Q: What is the target?

A: It is a KTSC domain-containing protein from an unclassified Carnobacterium, possibly just one domain of the full protein. The site considered here is mostly helical, with a few loop residues, and mixes hydrophobic, polar and charged side chains. All structures and binding effects described here are computed predictions, not experimental measurements.

Q: The target sequence is: MASKINEIKGYFDLDEEQMETLSLVYAHHMDILHNPPEYTMDNITEIKVNSKQNFVSITFTNGKIFHYTADGSWY

The starting minibinder, 87 residues long, is: MSVSELIEEVLEVADEGIKILDKLSKKSSLARKAKIKIETKKNKLKKASEYYKKFDISDKSIKRKLIGLKLFFIFLVFKVIYKVKNQ

How does it sit on the target?

A: It has no reliably predicted pose. It serves as the first baseline, meaning the best design so far, on which each trial is built and against which it is judged.

Q: What does Phe78→Tyr do in the binder's third helix?

A: It is predicted to impair binding. Tyrosine adds a hydroxyl to the aromatic ring, but neither version can be placed confidently on the target, so contacts cannot explain the loss.

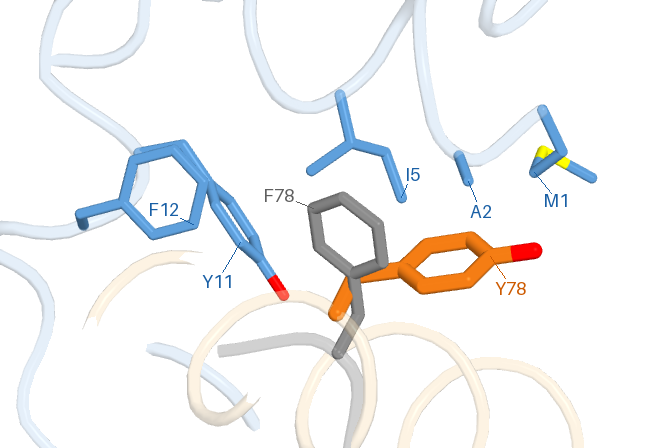
Phe78→Tyr, with the old side chain in gray, the new one in orange, and target residues including Ile5, Tyr11 and Phe12 in blue. The close-ups each come from a single predicted structure, whose polar contacts are dashed; the text goes by what most predictions agree on, which may be fewer bonds.

Q: And the combination Lys37→Glu/Phe78→Tyr?

A: The pair is also inferior by the score. It adds a charge reversal in the second helix, whose own effect is not isolated. The pose remains uncertain, and the baseline stands.

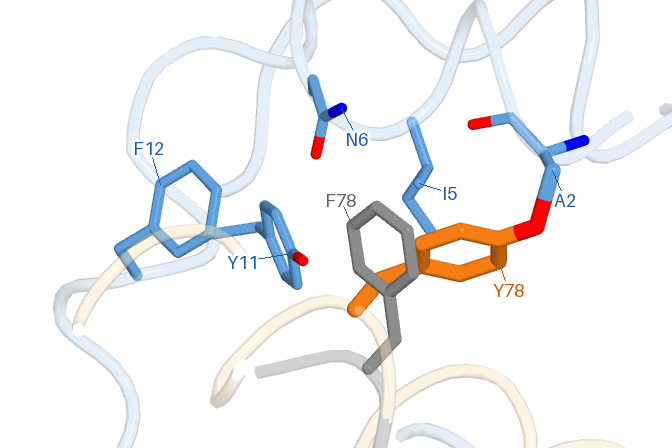
Phe78→Tyr in the paired trial, near target Ile5, Asn6, Tyr11 and Phe12.

Q: What about Leu69→Met/Tyr82→Phe?

A: Predicted binding is about the same, and neither substitution is kept. Both are conservative changes in the third helix, one giving a more flexible hydrophobic chain and the other removing a hydroxyl. No dependable pose emerges.

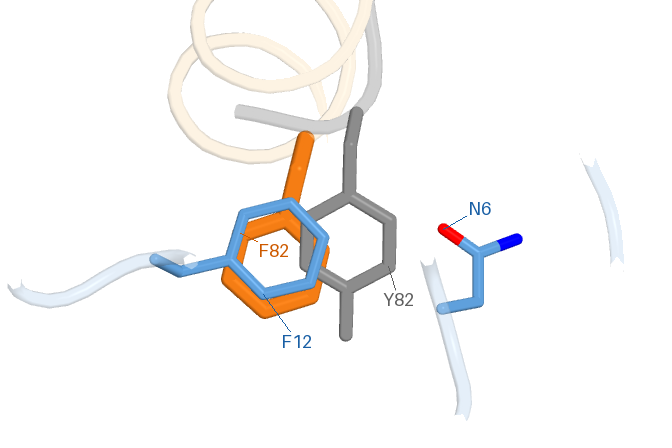
Tyr82→Phe beside target Asn6 and Phe12.

Q: How does Phe72→Lys fare?

A: It is expected to hurt. A flexible, positively charged chain replaces an aromatic ring on the third helix. Losing hydrophobic surface may matter, though there is no trustworthy pose to check that against.

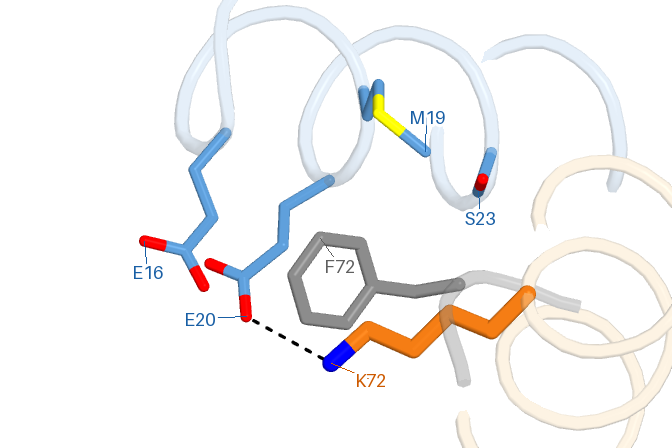
Phe72→Lys with target Glu16, Met19, Glu20 and Ser23.

Q: What happens with Phe75→Leu?

A: It is predicted to improve binding and becomes the baseline. The binder now has a credible pose, with its third helix against the target. Binder Leu75 rests against target Ile5, Tyr11 and Met41, and its backbone forms a hydrogen bond to Tyr11. Leucine is hydrophobic but smaller than phenylalanine, so it plausibly fits this nonpolar patch better than a rigid ring does.

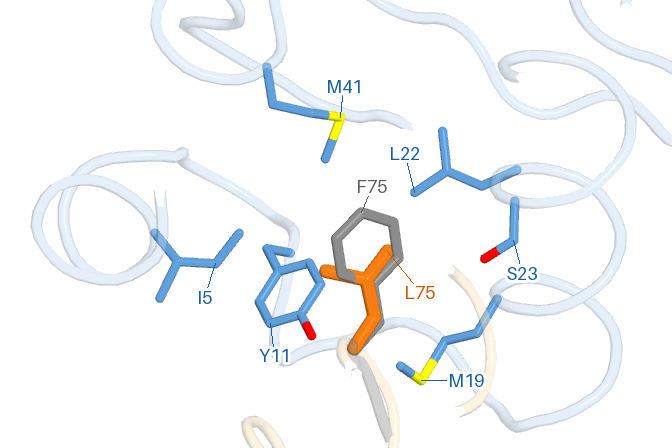
Phe75→Leu among target residues including Ile5, Tyr11, Met19 and Met41.

Q: With Leu75 in the binder, what does Phe72→Ile do?

A: It brings a large predicted loss. In the baseline, binder Phe72 lies against target Met19 and Glu20, with a hydrogen bond from its backbone to target Ser23. With isoleucine, the pose becomes uncertain. Since both lysine and isoleucine do worse here, hydrophobicity alone seems insufficient, and the ring's reach and flat face may be what counts.

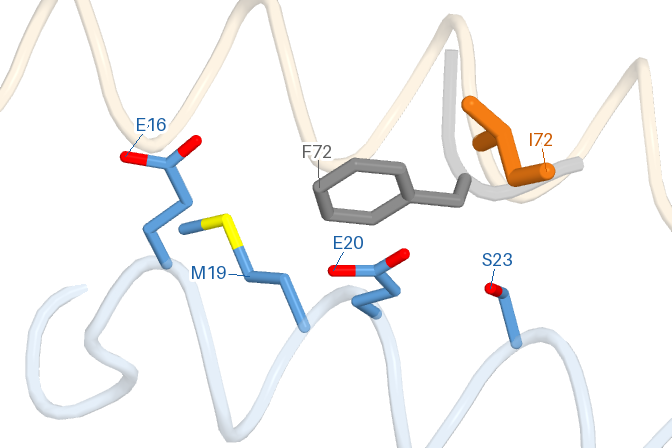
Phe72→Ile with target Glu16, Met19, Glu20 and Ser23.

Q: And Gly68→Arg, one helical turn away?

A: It is expected to reduce affinity. Binder Gly68 only grazes target Ser23, Leu24 and Ala27, and the arginine variant cannot be placed reliably. The helices may approach too closely here to accommodate a long, charged side chain.

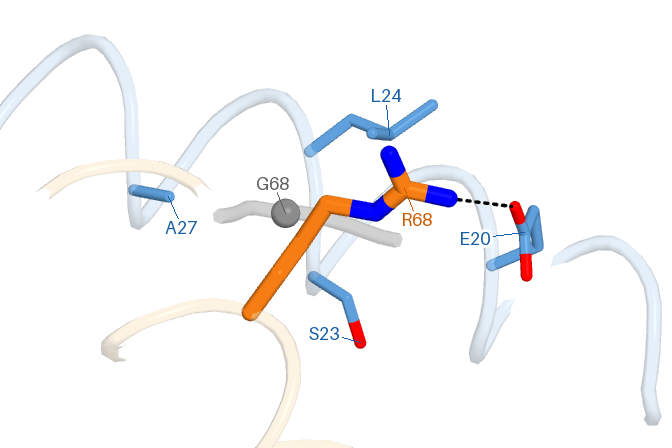
Gly68→Arg facing target Glu20, Ser23, Leu24 and Ala27.

Q: What comes of Leu71→Ile?

A: The score is essentially unchanged, so leucine stays. Binder Leu71 contacts target Ser23 and Tyr26, and isoleucine keeps both while adding Met41. Elsewhere, binder Phe78 picks up target Ala2, while binder Arg64 loses target Ile32. The position appears to accept either aliphatic shape at this size.

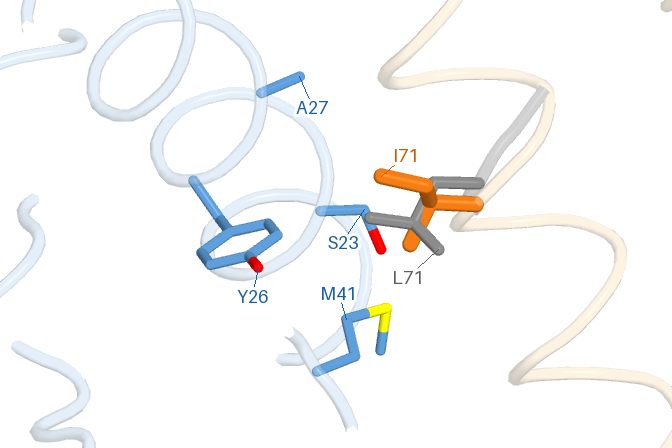
Leu71→Ile with target Ser23, Tyr26, Ala27 and Met41.

Q: How about Lys83→Thr?

A: It is predicted to be neutral and is not adopted. Binder Lys83 leans on target Phe12 and hydrogen-bonds to its backbone, whereas the shorter threonine hardly reaches it. Binder Phe78 also trades target Phe12 for Ala2. The lysine's hydrogen bond apparently contributes little, perhaps because water can satisfy the same groups.

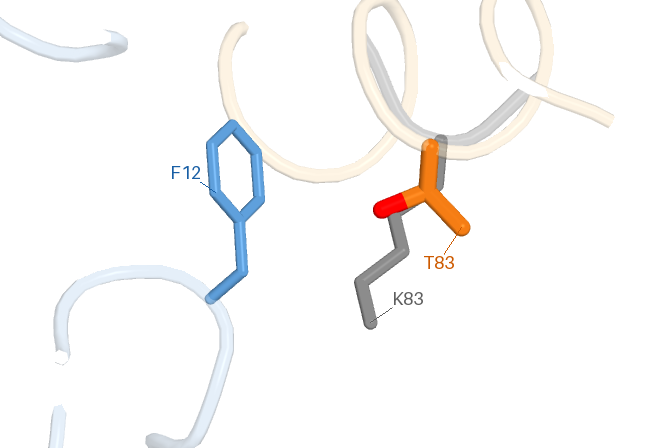
Lys83→Thr next to target Phe12.

Q: What does Ser29→Pro/Gly68→Ala do?

A: It gives a large predicted gain, and both substitutions enter the baseline. Binder Ala68 sits against target Ser23 and Leu24, which glycine only brushed. Position 29, in the binder's second helix, has no persistent target contact as either serine or proline.

The pose also shifts. Binder Arg64, Ile67 and Lys70 gain contacts with target Ala27, Tyr26 and Met41, respectively. Arg64 gives up its hydrogen bond to target His28 and its contact with Ile32, and the backbone of binder Leu75 loses its bond to target Tyr11.

Alanine's methyl group may fill a gap too small for arginine, and alanine favors a helix more than glycine does. Proline could influence the binder's own fold, however, so neither substitution can take sole credit.

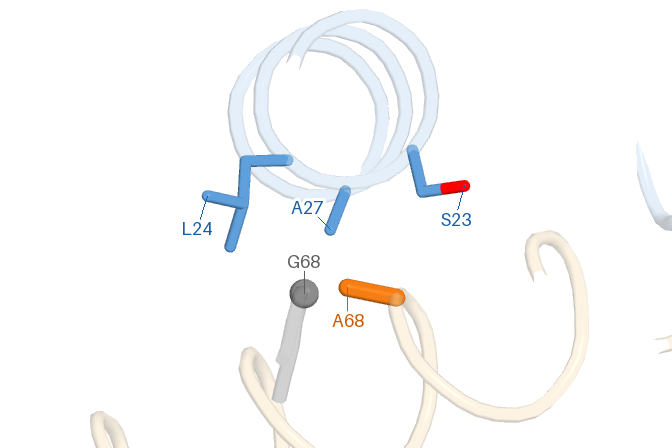
Gly68→Ala facing target Ser23, Leu24 and Ala27.

Q: On that baseline, what is the effect of Phe78→Asn?

A: It is expected to enhance affinity and is carried forward. Binder Phe78 lies against target Ile8, Lys9, Gly10, Phe12 and Ile47, whereas asparagine hydrogen-bonds to target Asn6 and Tyr11 as the pose moves again. Binder Leu75 regains its backbone bond to Tyr11 and contacts target Ile5, and binder Arg64 recovers its bond to target His28. Binder Lys37, Arg64 and Ile67 lose their packing against target Glu16, Ala27 and Tyr26, respectively.

A compact amide can both donate and accept hydrogen bonds, which may suit this spot better than a ring. That would fit the earlier loss with tyrosine, which has a polar group but remains bulky, although that trial uses a different baseline.

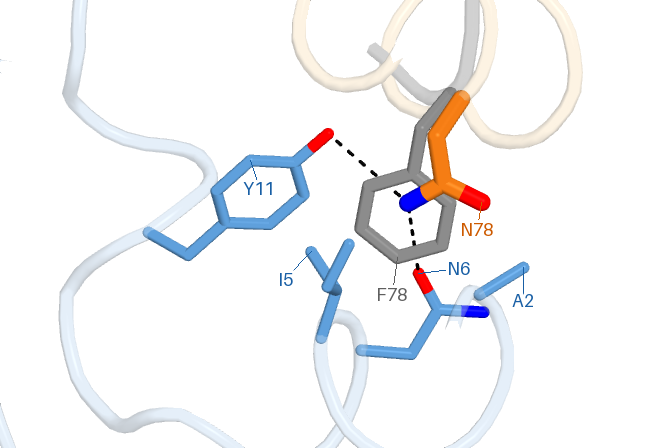
Phe78→Asn, with the old binder laid onto the new pose, near target Ala2, Ile5, Asn6 and Tyr11.

Q: What about Thr40→Ser/Ile67→Val?

A: The pair is level with the baseline by the score and is set aside. Binder position 40 has no lasting target contact either way, and valine at 67 touches target Ala27 just as isoleucine does. Binder Leu75 exchanges target Met19 for Leu22. The extra carbon of isoleucine seems dispensable.

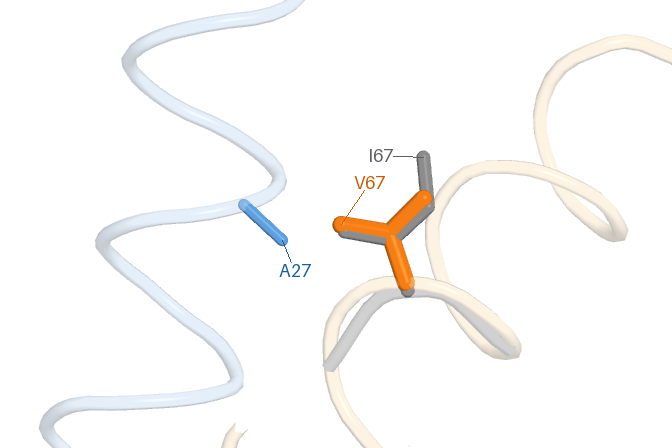
Ile67→Val beside target Ala27.

Q: And Ser4→Lys, in the binder's first helix?

A: No real change in binding is predicted. Neither residue steadily engages the target, so the added charge has no evident partner there. Serine stays.

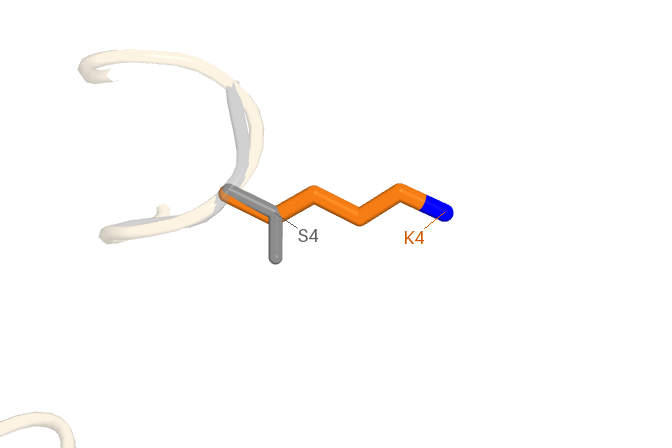
Ser4→Lys, with no target residue close enough to be drawn.

Q: How does Leu75→Glu fare?

A: It is predicted to impair binding severely. Binder Leu75 nestles among target Ile5, Tyr11 and Met19, with its backbone bonded to Tyr11, and glutamate leaves no reliable pose. Burying a carboxylate in this nonpolar patch would probably strip it of water without compensation. Together with the phenylalanine comparison, this suggests that both size and hydrophobicity matter here.

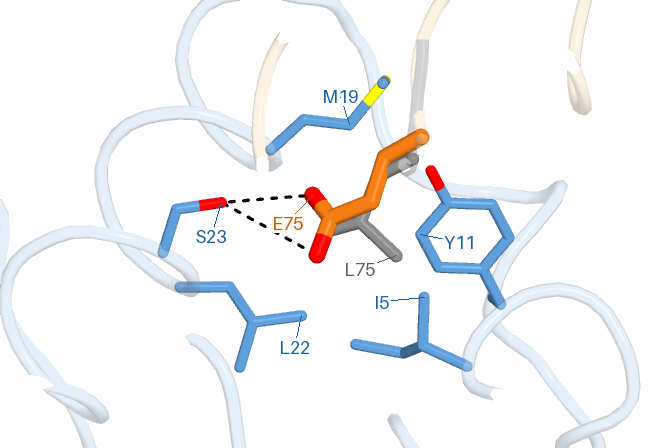
Leu75→Glu among target residues including Ile5, Tyr11, Met19 and Leu22.

Q: What does the binder's Lys23→Glu do?

A: Expected affinity stays about where it is, and the baseline is retained. This first-helix position makes no consistent target contact with either charge, which probably explains why the reversal is tolerated.

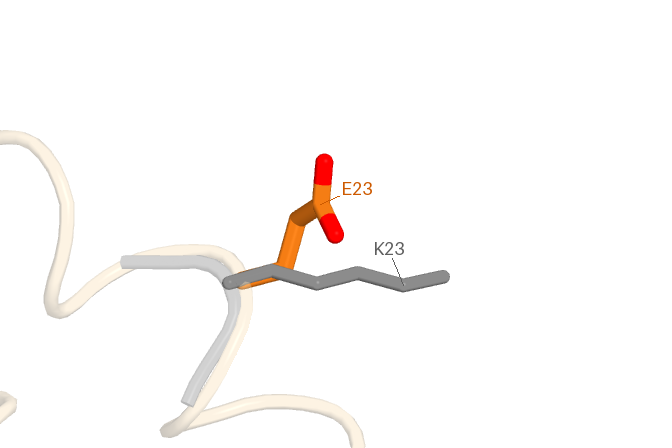
Lys23→Glu, with no target residue near enough to show.

Q: And Ile81→Val?

A: It makes no clear difference to the score and is not kept. Although it belongs to the third helix, neither side chain holds a contact with the target. Nearby, binder Asn78 gains packing against target Tyr11, with no apparent benefit.

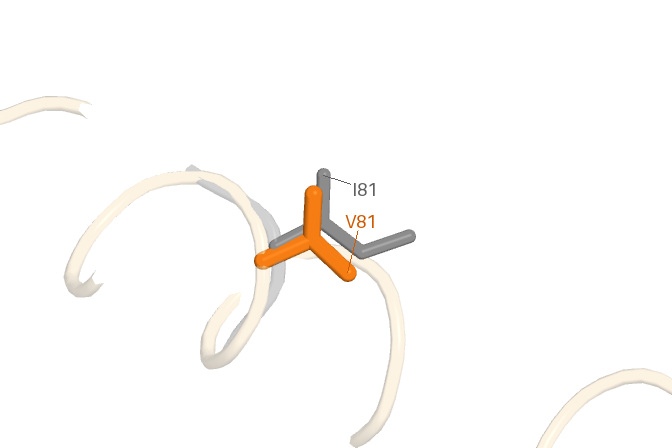
Ile81→Val, with no target residue within drawing range.

Q: What happens with Asp22→Glu?

A: Predicted binding holds steady, so aspartate remains. The substitution lengthens an acidic side chain on the binder's first helix, and neither version has a regular partner on the target.

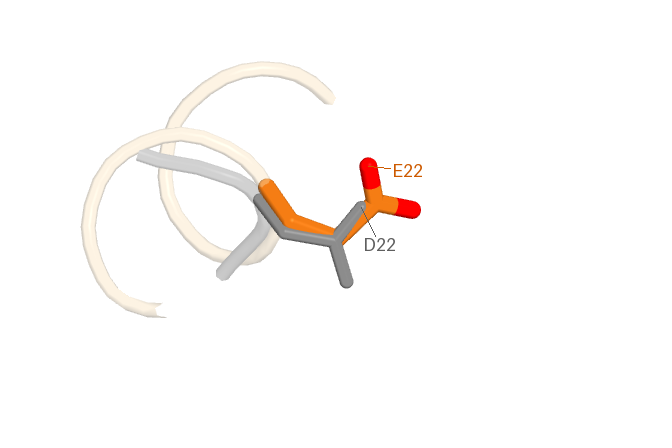
Asp22→Glu, with no target residue close enough to appear.

Q: How about Lys60→Arg?

A: It is expected neither to help nor to hurt, and lysine stays. Binder Lys60 scarcely reaches target Asp31, while arginine lies against it, forms a salt bridge and hydrogen-bonds to its backbone. These added contacts do not explain the flat result. Possibly the cost of ordering and desolvating a long side chain offsets them.

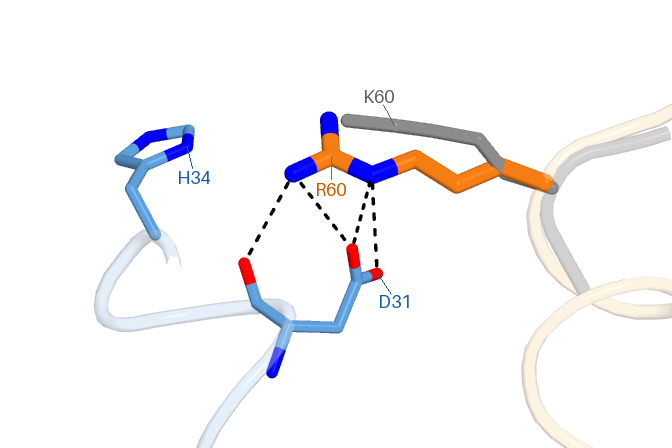
Lys60→Arg near target Asp31 and His34.

Q: What is the effect of Leu71→Ala/Leu75→Ala?

A: The pair is far inferior by the score. In the baseline, binder Leu71 covers target Ser23, Tyr26 and Met41, while binder Leu75 covers target Ile5, Tyr11 and Met19. With both cut back to methyl groups, the binder has no dependable placement. Alanine suits helices, so lost hydrophobic packing is the likely cause, though the trial does not separate the two positions.

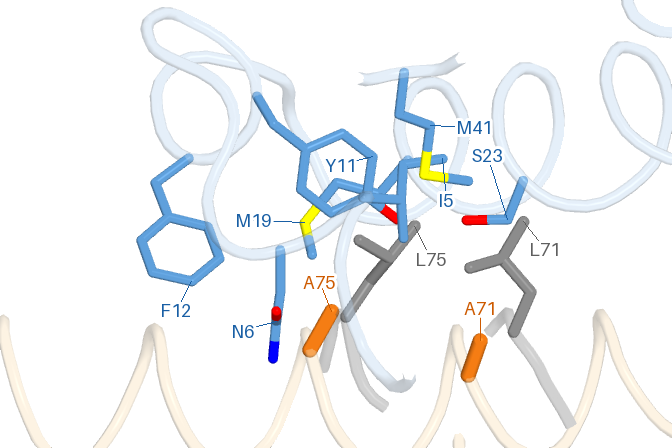
Leu71→Ala/Leu75→Ala with target residues including Ile5, Tyr11, Met19, Ser23 and Met41.

Q: Which design is best overall?

A: The one carrying Ser29→Pro/Gly68→Ala/Phe75→Leu/Phe78→Asn. It is far superior to the start by the score, and its interface is predicted with confidence.

Its sequence is: MSVSELIEEVLEVADEGIKILDKLSKKSPLARKAKIKIETKKNKLKKASEYYKKFDISDKSIKRKLIALKLFFILLVNKVIYKVKNQ

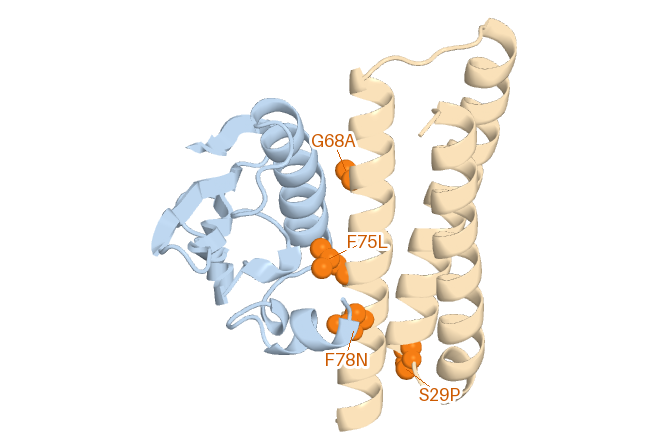
The whole final complex, with the target in pale blue, the binder in pale orange, and side chains that differ from the start as orange spheres.

Q: What does this target want from a binder?

A: The predictions favor one helix, here the binder's third, presenting a closely fitted hydrophobic face. They favor a small residue at binder position 68, where alanine meets target Ser23 and Leu24, although its gain comes jointly with binder Pro29. Leucine or isoleucine serves at 71, against target Tyr26 and Met41. Phenylalanine is preferred at 72, over target Met19 and Glu20, and leucine at 75, among target Ile5, Tyr11 and Met19. At 78, a compact polar asparagine is favored, bonding to target Asn6 and Tyr11.

Around this core, the model pairs binder Lys37, Lys41 and Arg64 in salt bridges with target Glu16, Glu20 and Asp31, respectively. Binder Lys79 bonds to the target backbone at Phe12 and Leu14, and binder Ile67, Ile74, Leu76 and Tyr82 add packing. None of these supporting residues is varied alone, so their importance is less certain.

The predictions disfavor lysine or isoleucine at binder position 72, arginine at 68, glutamate or phenylalanine at 75, the aromatic rings tried at 78, and trimming 71 and 75 together to alanine. Polar contacts gained at 60 or lost at 83 matter little, so predicted affinity appears to depend most on the size and chemistry of the side chains at the center of the interface.